The binder covers a patch of a putative TrmH family tRNA/rRNA methyltransferase where two aromatic strand residues lie among helices and loops rich in charged side chains.

Target sequence: MEDKSFLIEGKNSVLEALKAGRPMNKIYVKKGDRAFIKRINELARQNNVPVVEVDENYLNRISETKKHQGVIAQASLKPYLDFEELLTKASSKTREPFIAVLNEIEDPVNLGSILRTCDCLGVNGVIIPKRRACGVTPTVMKVSEGAGEYVDIARVTNIASTLEKLKEKGIWVVGADMDGEVYYEKDLTGPLALVVGGEDKGLGKLVKERCDFLVKIPMMGHVTSMNAAVAFAVIGYEIIRQRALKDAGKA

Starting minibinder: SDAADAQARRDFAALQAAVDAQHPPRVQAKFREAIAEGAEHLGESRDARIEVNKRHRRRYAELLTHGGFSPDVRDRMRDALNVYLRILLRPR

Co-folded model of the target and the binder:
Amino acid sequence: MEDKSFLIEGKNSVLEALKAGRPMNKIYVKKGDRAFIKRINELARQNNVPVVEVDENYLNRISETKKHQGVIAQASLKPYLDFEELLTKASSKTREPFIAVLNEIEDPVNLGSILRTCDCLGVNGVIIPKRRACGVTPTVMKVSEGAGEYVDIARVTNIASTLEKLKEKGIWVVGADMDGEVYYEKDLTGPLALVVGGEDKGLGKLVKERCDFLVKIPMMGHVTSMNAAVAFAVIGYEIIRQRALKDAGKA
Amino acid sequence: SDAADAQARRDFAALQAAVDAQHPPRVQAKFREAIAEGAEHLGESRDARIEVNKRHRRRYAELLTHGGFSPDVRDRMRDALNVYLRILLRPR
């Protein structure tokens, strides 16, 4: 099943899908149609869907119908929460939420793998940015082995400000970065958000500065970086291991 | 405002009392330092207060990791730090 099979093309089709509340990852609109762009932005804002202005050549390349009328929407297989909804739901389930924060993870295979791992680990929520991120597509869902149905996902405009909000809610923010201390040497218990970066740029300066501390995976070979989904799993499993030890100590 | 700052100072005093009742002397001393610094910065911008909180969270991350405390003590330390943050970063 190709991701393109979830494209909605045409002004009326996209508008009606938005009015019906159909989950969408993003909407591409042709630059220059000011009246339509205003109209689509109003409805997309109500549905928390990012709108990307592109030239017509881009639309022509991705179009399946060739009758896009200047607009193409990518449907999502999963509704997204806003930040407050995600946190409220996570906190209702546990006193010690484990939140994953994915900074610029754009590869659907990495996102699907991370979601699968989140389900295995009992992660209480996943936060992604609205832009420079992969949405939940058929490829993501397939790679996740359906875990994307169970894991709550929120989209946020700004990762750095979201990290501050997490801290204000009593959640400690840990970033995965080579500037950090070795991950198994840090206390990773309690309410926690684990921040992992994208393949090209890691976390970036501002995101690193907003973490409470950073951790790294020791690298013993010649390769200087690890796949983001693998790094998430390694550190995520250590978090679960430490929580299990703490719970045994409380019994 | 002056009324909000006065309330925050009262809430800091209550937090110190709770910490004194429930925590070891090393933790009591660390909260005394954090509360004193937080109180000095109550009238400052939100960004300045965030930086005060960030410094103390870093100090506590080290103490949580290397302090030799039981899991129950570490949980109570994190709870107290959350109260501290809420007092310090309360909207003005």

Binder helices 3 and 4 rest against the target's aromatic pair, W172 and F213, and form salt bridges around it. The binder ends at residue 92, and every target residue named here has a higher number. All structures and binding outcomes are computed, not measured.

## R46→E

Introducing R46→E is predicted to lower binding to the target. In helix 3, R46 forms a salt bridge with target E168, which glutamate would probably repel, although the mutant cannot be placed reliably. The starting design remains the current lead.

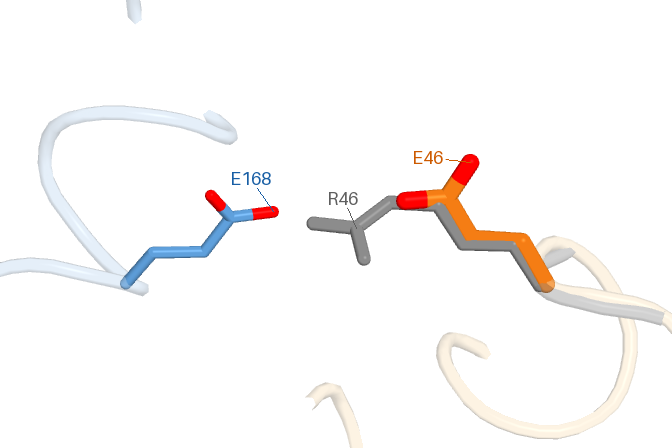
R46→E overlaid on the earlier pose near E168, with the old side chain gray, the new one orange and target residues blue. The close-ups each come from a single predicted structure, whose polar contacts are dashed; a bond that most other predictions lack is treated as absent in the text.

## L85→T

The verdict on L85→T is improved predicted binding. Leucine in helix 4 lies against target K167 and E168. Threonine touches only E168, which binder L89 now also reaches, so the smaller residue may let the helix settle differently. The change is kept.

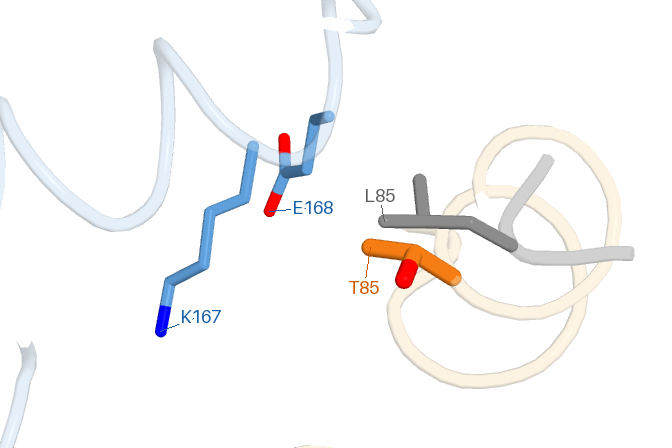
L85→T beside target K167 and E168.

## R74→K and L81→M

Pairing R74→K with L81→M in the binder is expected to raise affinity. Both helix 4 positions keep their roles, 74 pairing with target D187 and 81 resting on W172. Binder N82 gains a hydrogen bond to W172, while L64 loses contact with it. Neither change can be credited alone, and both carry forward.

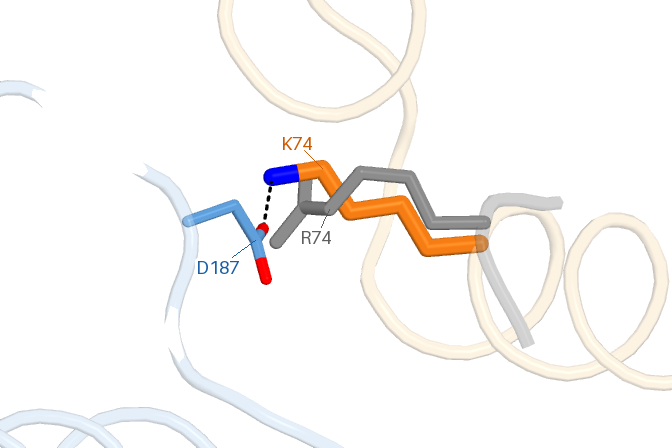
R74→K beside target D187.

## K54→R

Introducing K54→R is predicted to lower binding sharply. In the current lead, this helix 3 lysine only grazes target E209, and the mutant has no dependable docked arrangement. The contacts do not explain such a cost for a change that preserves charge. K54 stays.

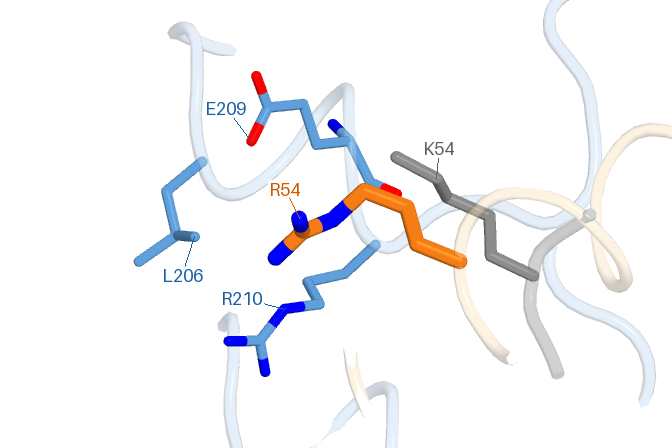
K54→R overlaid on the earlier pose near target L206, E209 and R210.

## N82→T

The computed verdict on N82→T is improved binding. Threonine still sits against target G170 but gives up asparagine's hydrogen bonds to the G170 backbone and W172. Further along helix 4, R86 gains a hydrogen bond to the target's E168 backbone. That may outweigh both the losses and a new approach of binder R57 to the similarly charged K167. T82 joins the current lead.

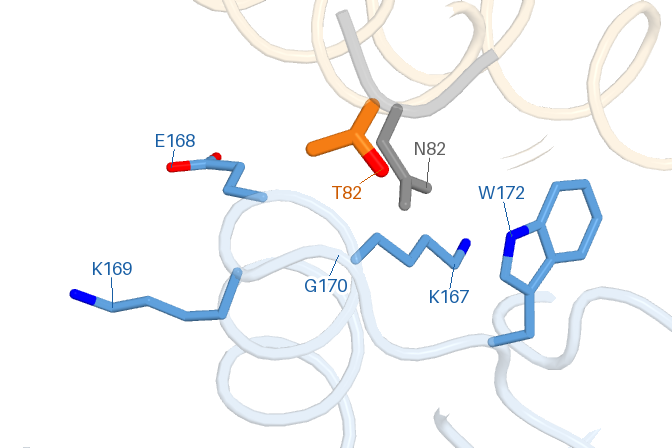
N82→T with target K167, E168, K169, G170 and W172.

## T65→D and M81→L

Together, T65→D and M81→L are expected to lower affinity greatly. In helix 3, aspartate keeps threonine's contact with target K186 and its hydrogen bond to the D187 backbone. It adds a salt bridge to K186 but brings negative charge close to D187. Leucine, like methionine, rests on W172. Repulsion, a poorer fit at 81 or both could be responsible, and neither change is kept.

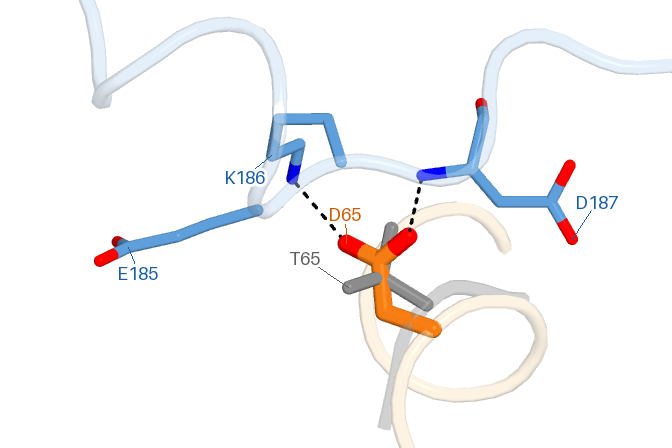
T65→D with target E185, K186 and D187.

## I50→G and R57→S

Introducing I50→G and R57→S is predicted to weaken binding severely. In the current lead, I50 lies against target E164 and R210, while R57 contacts K167 and W172 and forms a salt bridge with D212. The mutant's placement is uncertain, but both replacements strip bulk from helix 3, and glycine may also loosen it. Both are dropped.

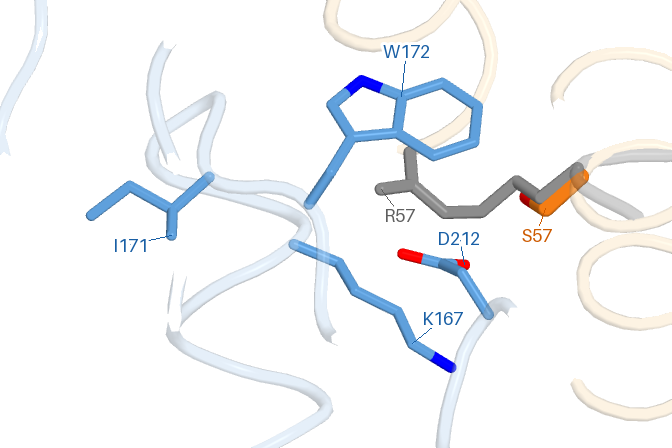
R57→S overlaid on the earlier pose near target K167, I171, W172 and D212.

## K74→T and T85→R

The verdict on K74→T with T85→R is much reduced predicted binding. Position 74 loses its salt bridge to target D187. R85 gains a salt bridge and a backbone hydrogen bond with E164, but binder R46 parts from E168, and I50 from E164 and R210. The losses apparently outweigh the gains, and the current lead stands.

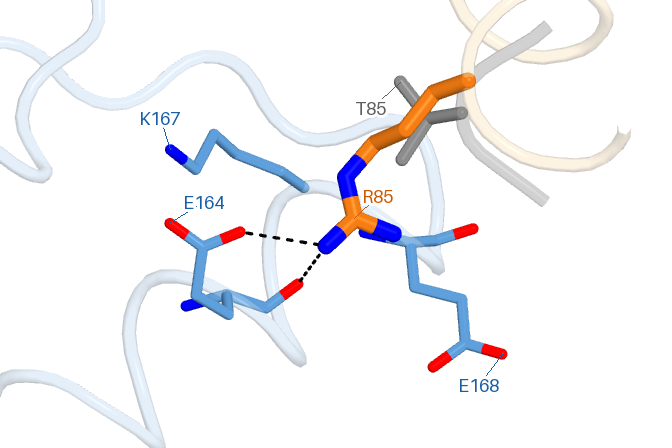
T85→R with target E164, K167 and E168.

## K54→E and A61→L

Combining K54→E and A61→L in the binder is expected to lower affinity substantially. E54 forms salt bridges with target K167 and R210, and L61 reaches W172 as well as alanine's partner, F213. However, binder R57 no longer packs against D212, and T65 loses its hold on K186 and the D187 backbone. Either change may shift helix 3, and neither is retained.

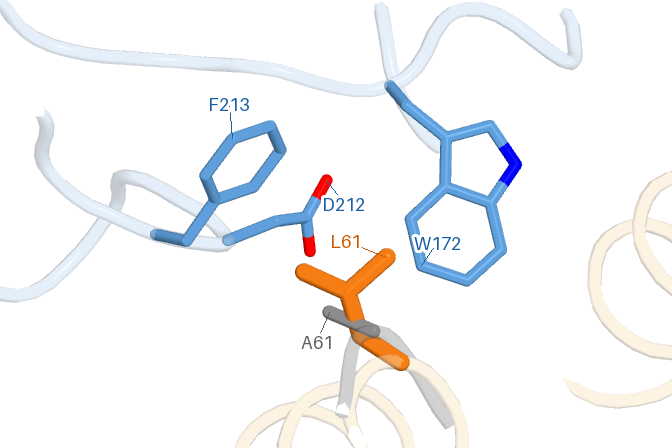
A61→L with target W172, D212 and F213.

## I50→V and K74→E

Introducing I50→V and K74→E is predicted to cut binding steeply, and no reliable complex emerges. Valine shortens the side chain that meets target E164 and R210, while glutamate puts an acid where lysine pairs with D187. Repulsion is a plausible cause, though the two effects cannot be separated. I50 and K74 stay.

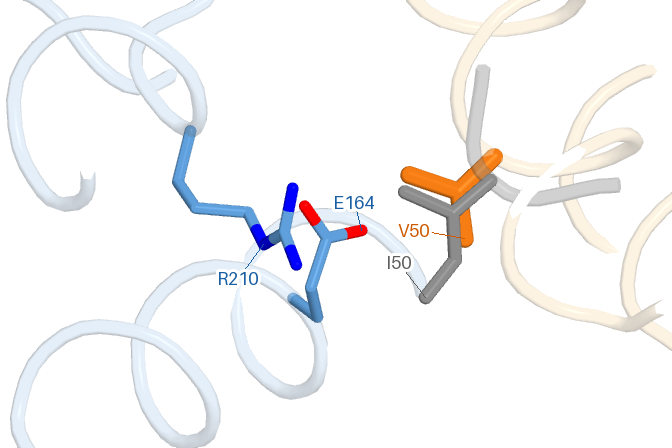
I50→V beside target E164 and R210.

## K74→S

The modelled verdict on K74→S is greatly reduced binding. Serine makes no lasting target contact, so the D187 salt bridge disappears, and binder T85 also loses touch with E168. This single change suggests that position 74 needs a long, positive side chain, consistent with the threonine and glutamate mutants. Lysine is retained.

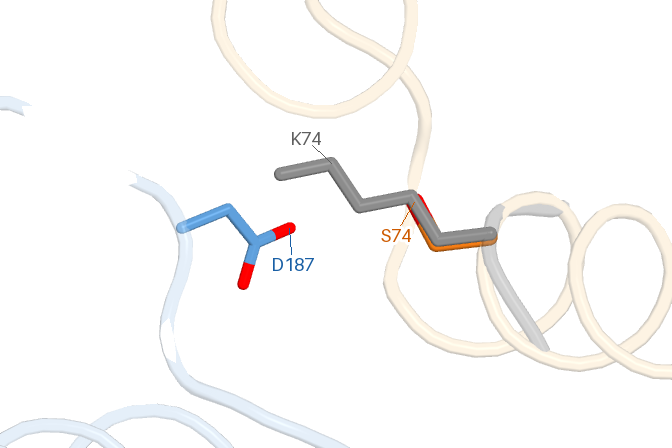
K74→S beside target D187.

## K54→R and K74→R

Making both K54→R and K74→R is expected to leave affinity about the same. R54 rests more fully on target E209 and R74 preserves the D187 salt bridge, while binder R78 loses its hydrogen bond to the T189 backbone. The contacts leave unclear why R54 is tolerated here but not alone. The current lead is unchanged.

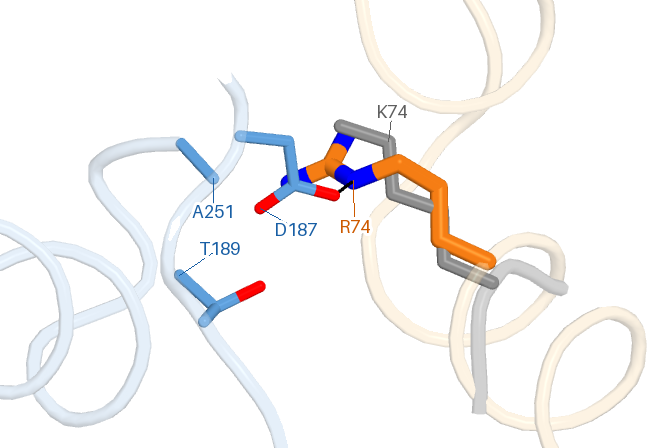
K74→R with target D187, T189 and A251.

## N53→S

Introducing N53→S is predicted to lower binding. Neither residue at this helix 3 position touches the target consistently, so the contacts offer no explanation. Serine is not adopted.

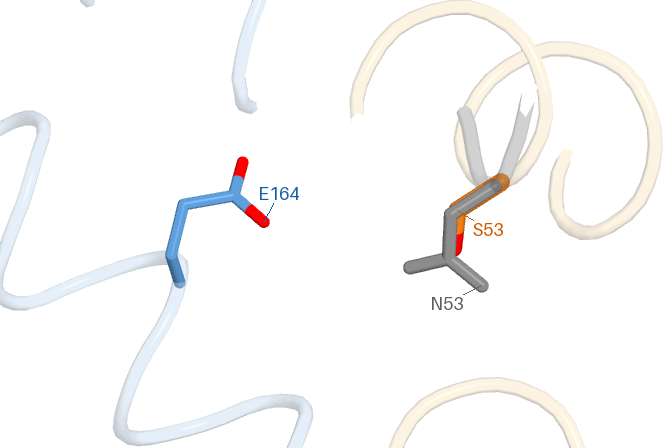
N53→S near target E164.

## N53→Q and K54→I

The verdict on N53→Q with K54→I is improved predicted binding. Glutamine, one carbon longer than asparagine, hydrogen bonds to target E164 and K167, and isoleucine trades a glancing contact with E209 for packing against R210. Binder R58 gains a hydrogen bond to the K208 backbone and Y60 meets W172, though T85 leaves E168. Helix 3 appears to fit more closely, and the pair enters the current lead with shared credit.

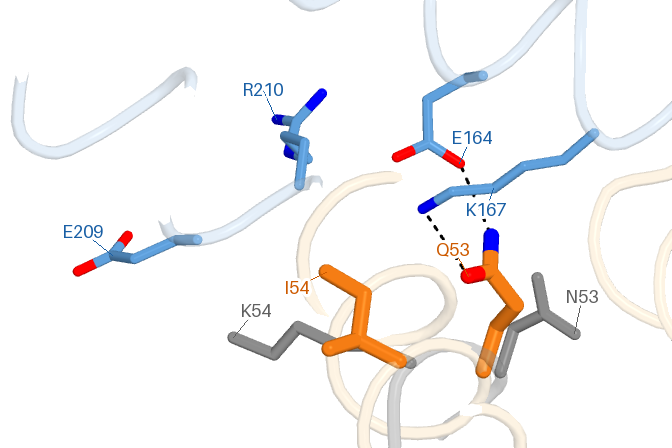
N53→Q and K54→I with target E164, K167, E209 and R210.

## I54→V

I54→V in the binder is expected to leave affinity essentially intact. Valine gives up the packing against target R210 and only brushes K167 and E209, which suggests that this packing is dispensable. I54 stays.

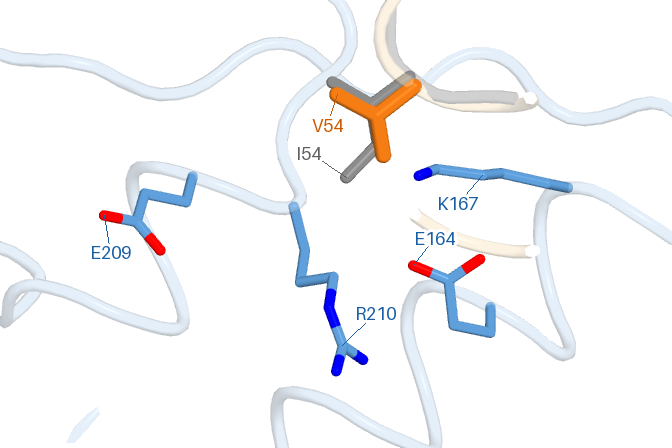
I54→V with target E164, K167, E209 and R210.

## R57→Q

Introducing R57→Q is predicted to lower binding by a wide margin, and the mutant's position on the target is uncertain. Arginine lies against target K167, W172 and D212, forming a salt bridge with the last. Neutral glutamine would ease any repulsion from K167, but the lost reach and charge pairing probably matter more. R57 stays.

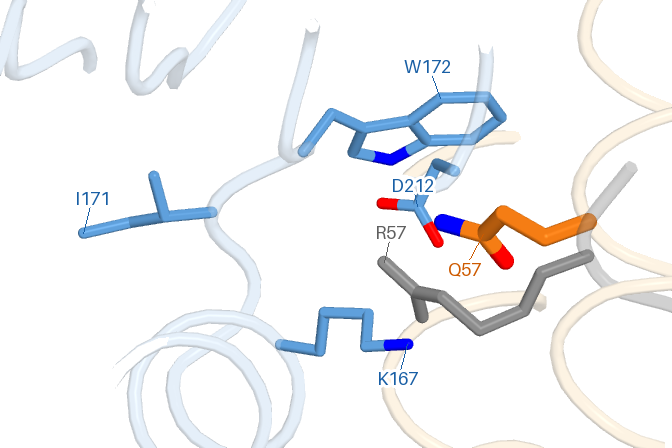
R57→Q overlaid on the earlier pose near target K167, I171, W172 and D212.

## The final design and the target's preferences

The best design of the series carries N53→Q, K54→I, R74→K, L81→M, N82→T and L85→T. Its interface is modelled with confidence, and its predicted binding is far better than that of the start.

Final sequence: SDAADAQARRDFAALQAAVDAQHPPRVQAKFREAIAEGAEHLGESRDARIEVQIRHRRRYAELLTHGGFSPDVKDRMRDAMTVYTRILLRPR

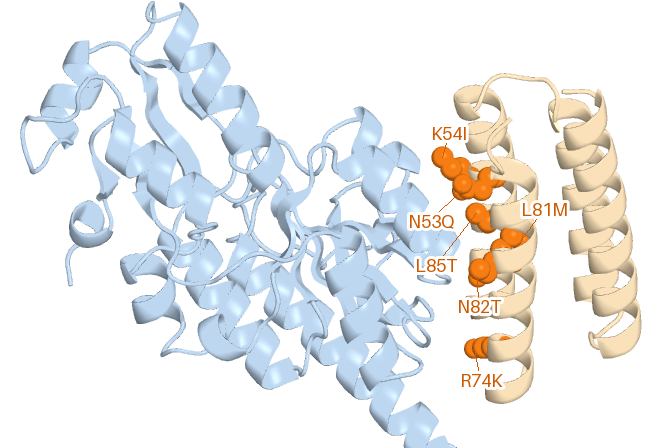
The final complex, with the target pale blue, the binder pale orange and side chains that differ from the start as orange spheres.

The predictions favor a binder that covers target W172 and F213, here with Y60, A61, L64, M81 and the long side chains of R57 and R78. Around this center, they favor positive residues facing the target's acids. Single changes support this most directly for arginine at 57 against D212, lysine at 74 against D187 (where arginine also forms the bridge), and arginine at 46 against E168.

On helix 4, compact threonines are preferred at 82 and 85, facing the target stretch from K167 to G170. On helix 3, the favored combination has isoleucine at 50, a hydrogen-bonding glutamine at 53, and isoleucine or valine at 54, though most of that evidence comes from paired changes.

The predictions argue against removing or reversing the positive charge at 46, 57 or 74, and against serine at 53. Smaller residues at 50, acids at 54 or 65, leucine at 61 and arginine at 85 are suspect, but appear only in pairs. Several mutants gain a salt bridge and still lose much of their predicted affinity, so a new contact needs to be weighed against nearby charges and the contacts it may displace.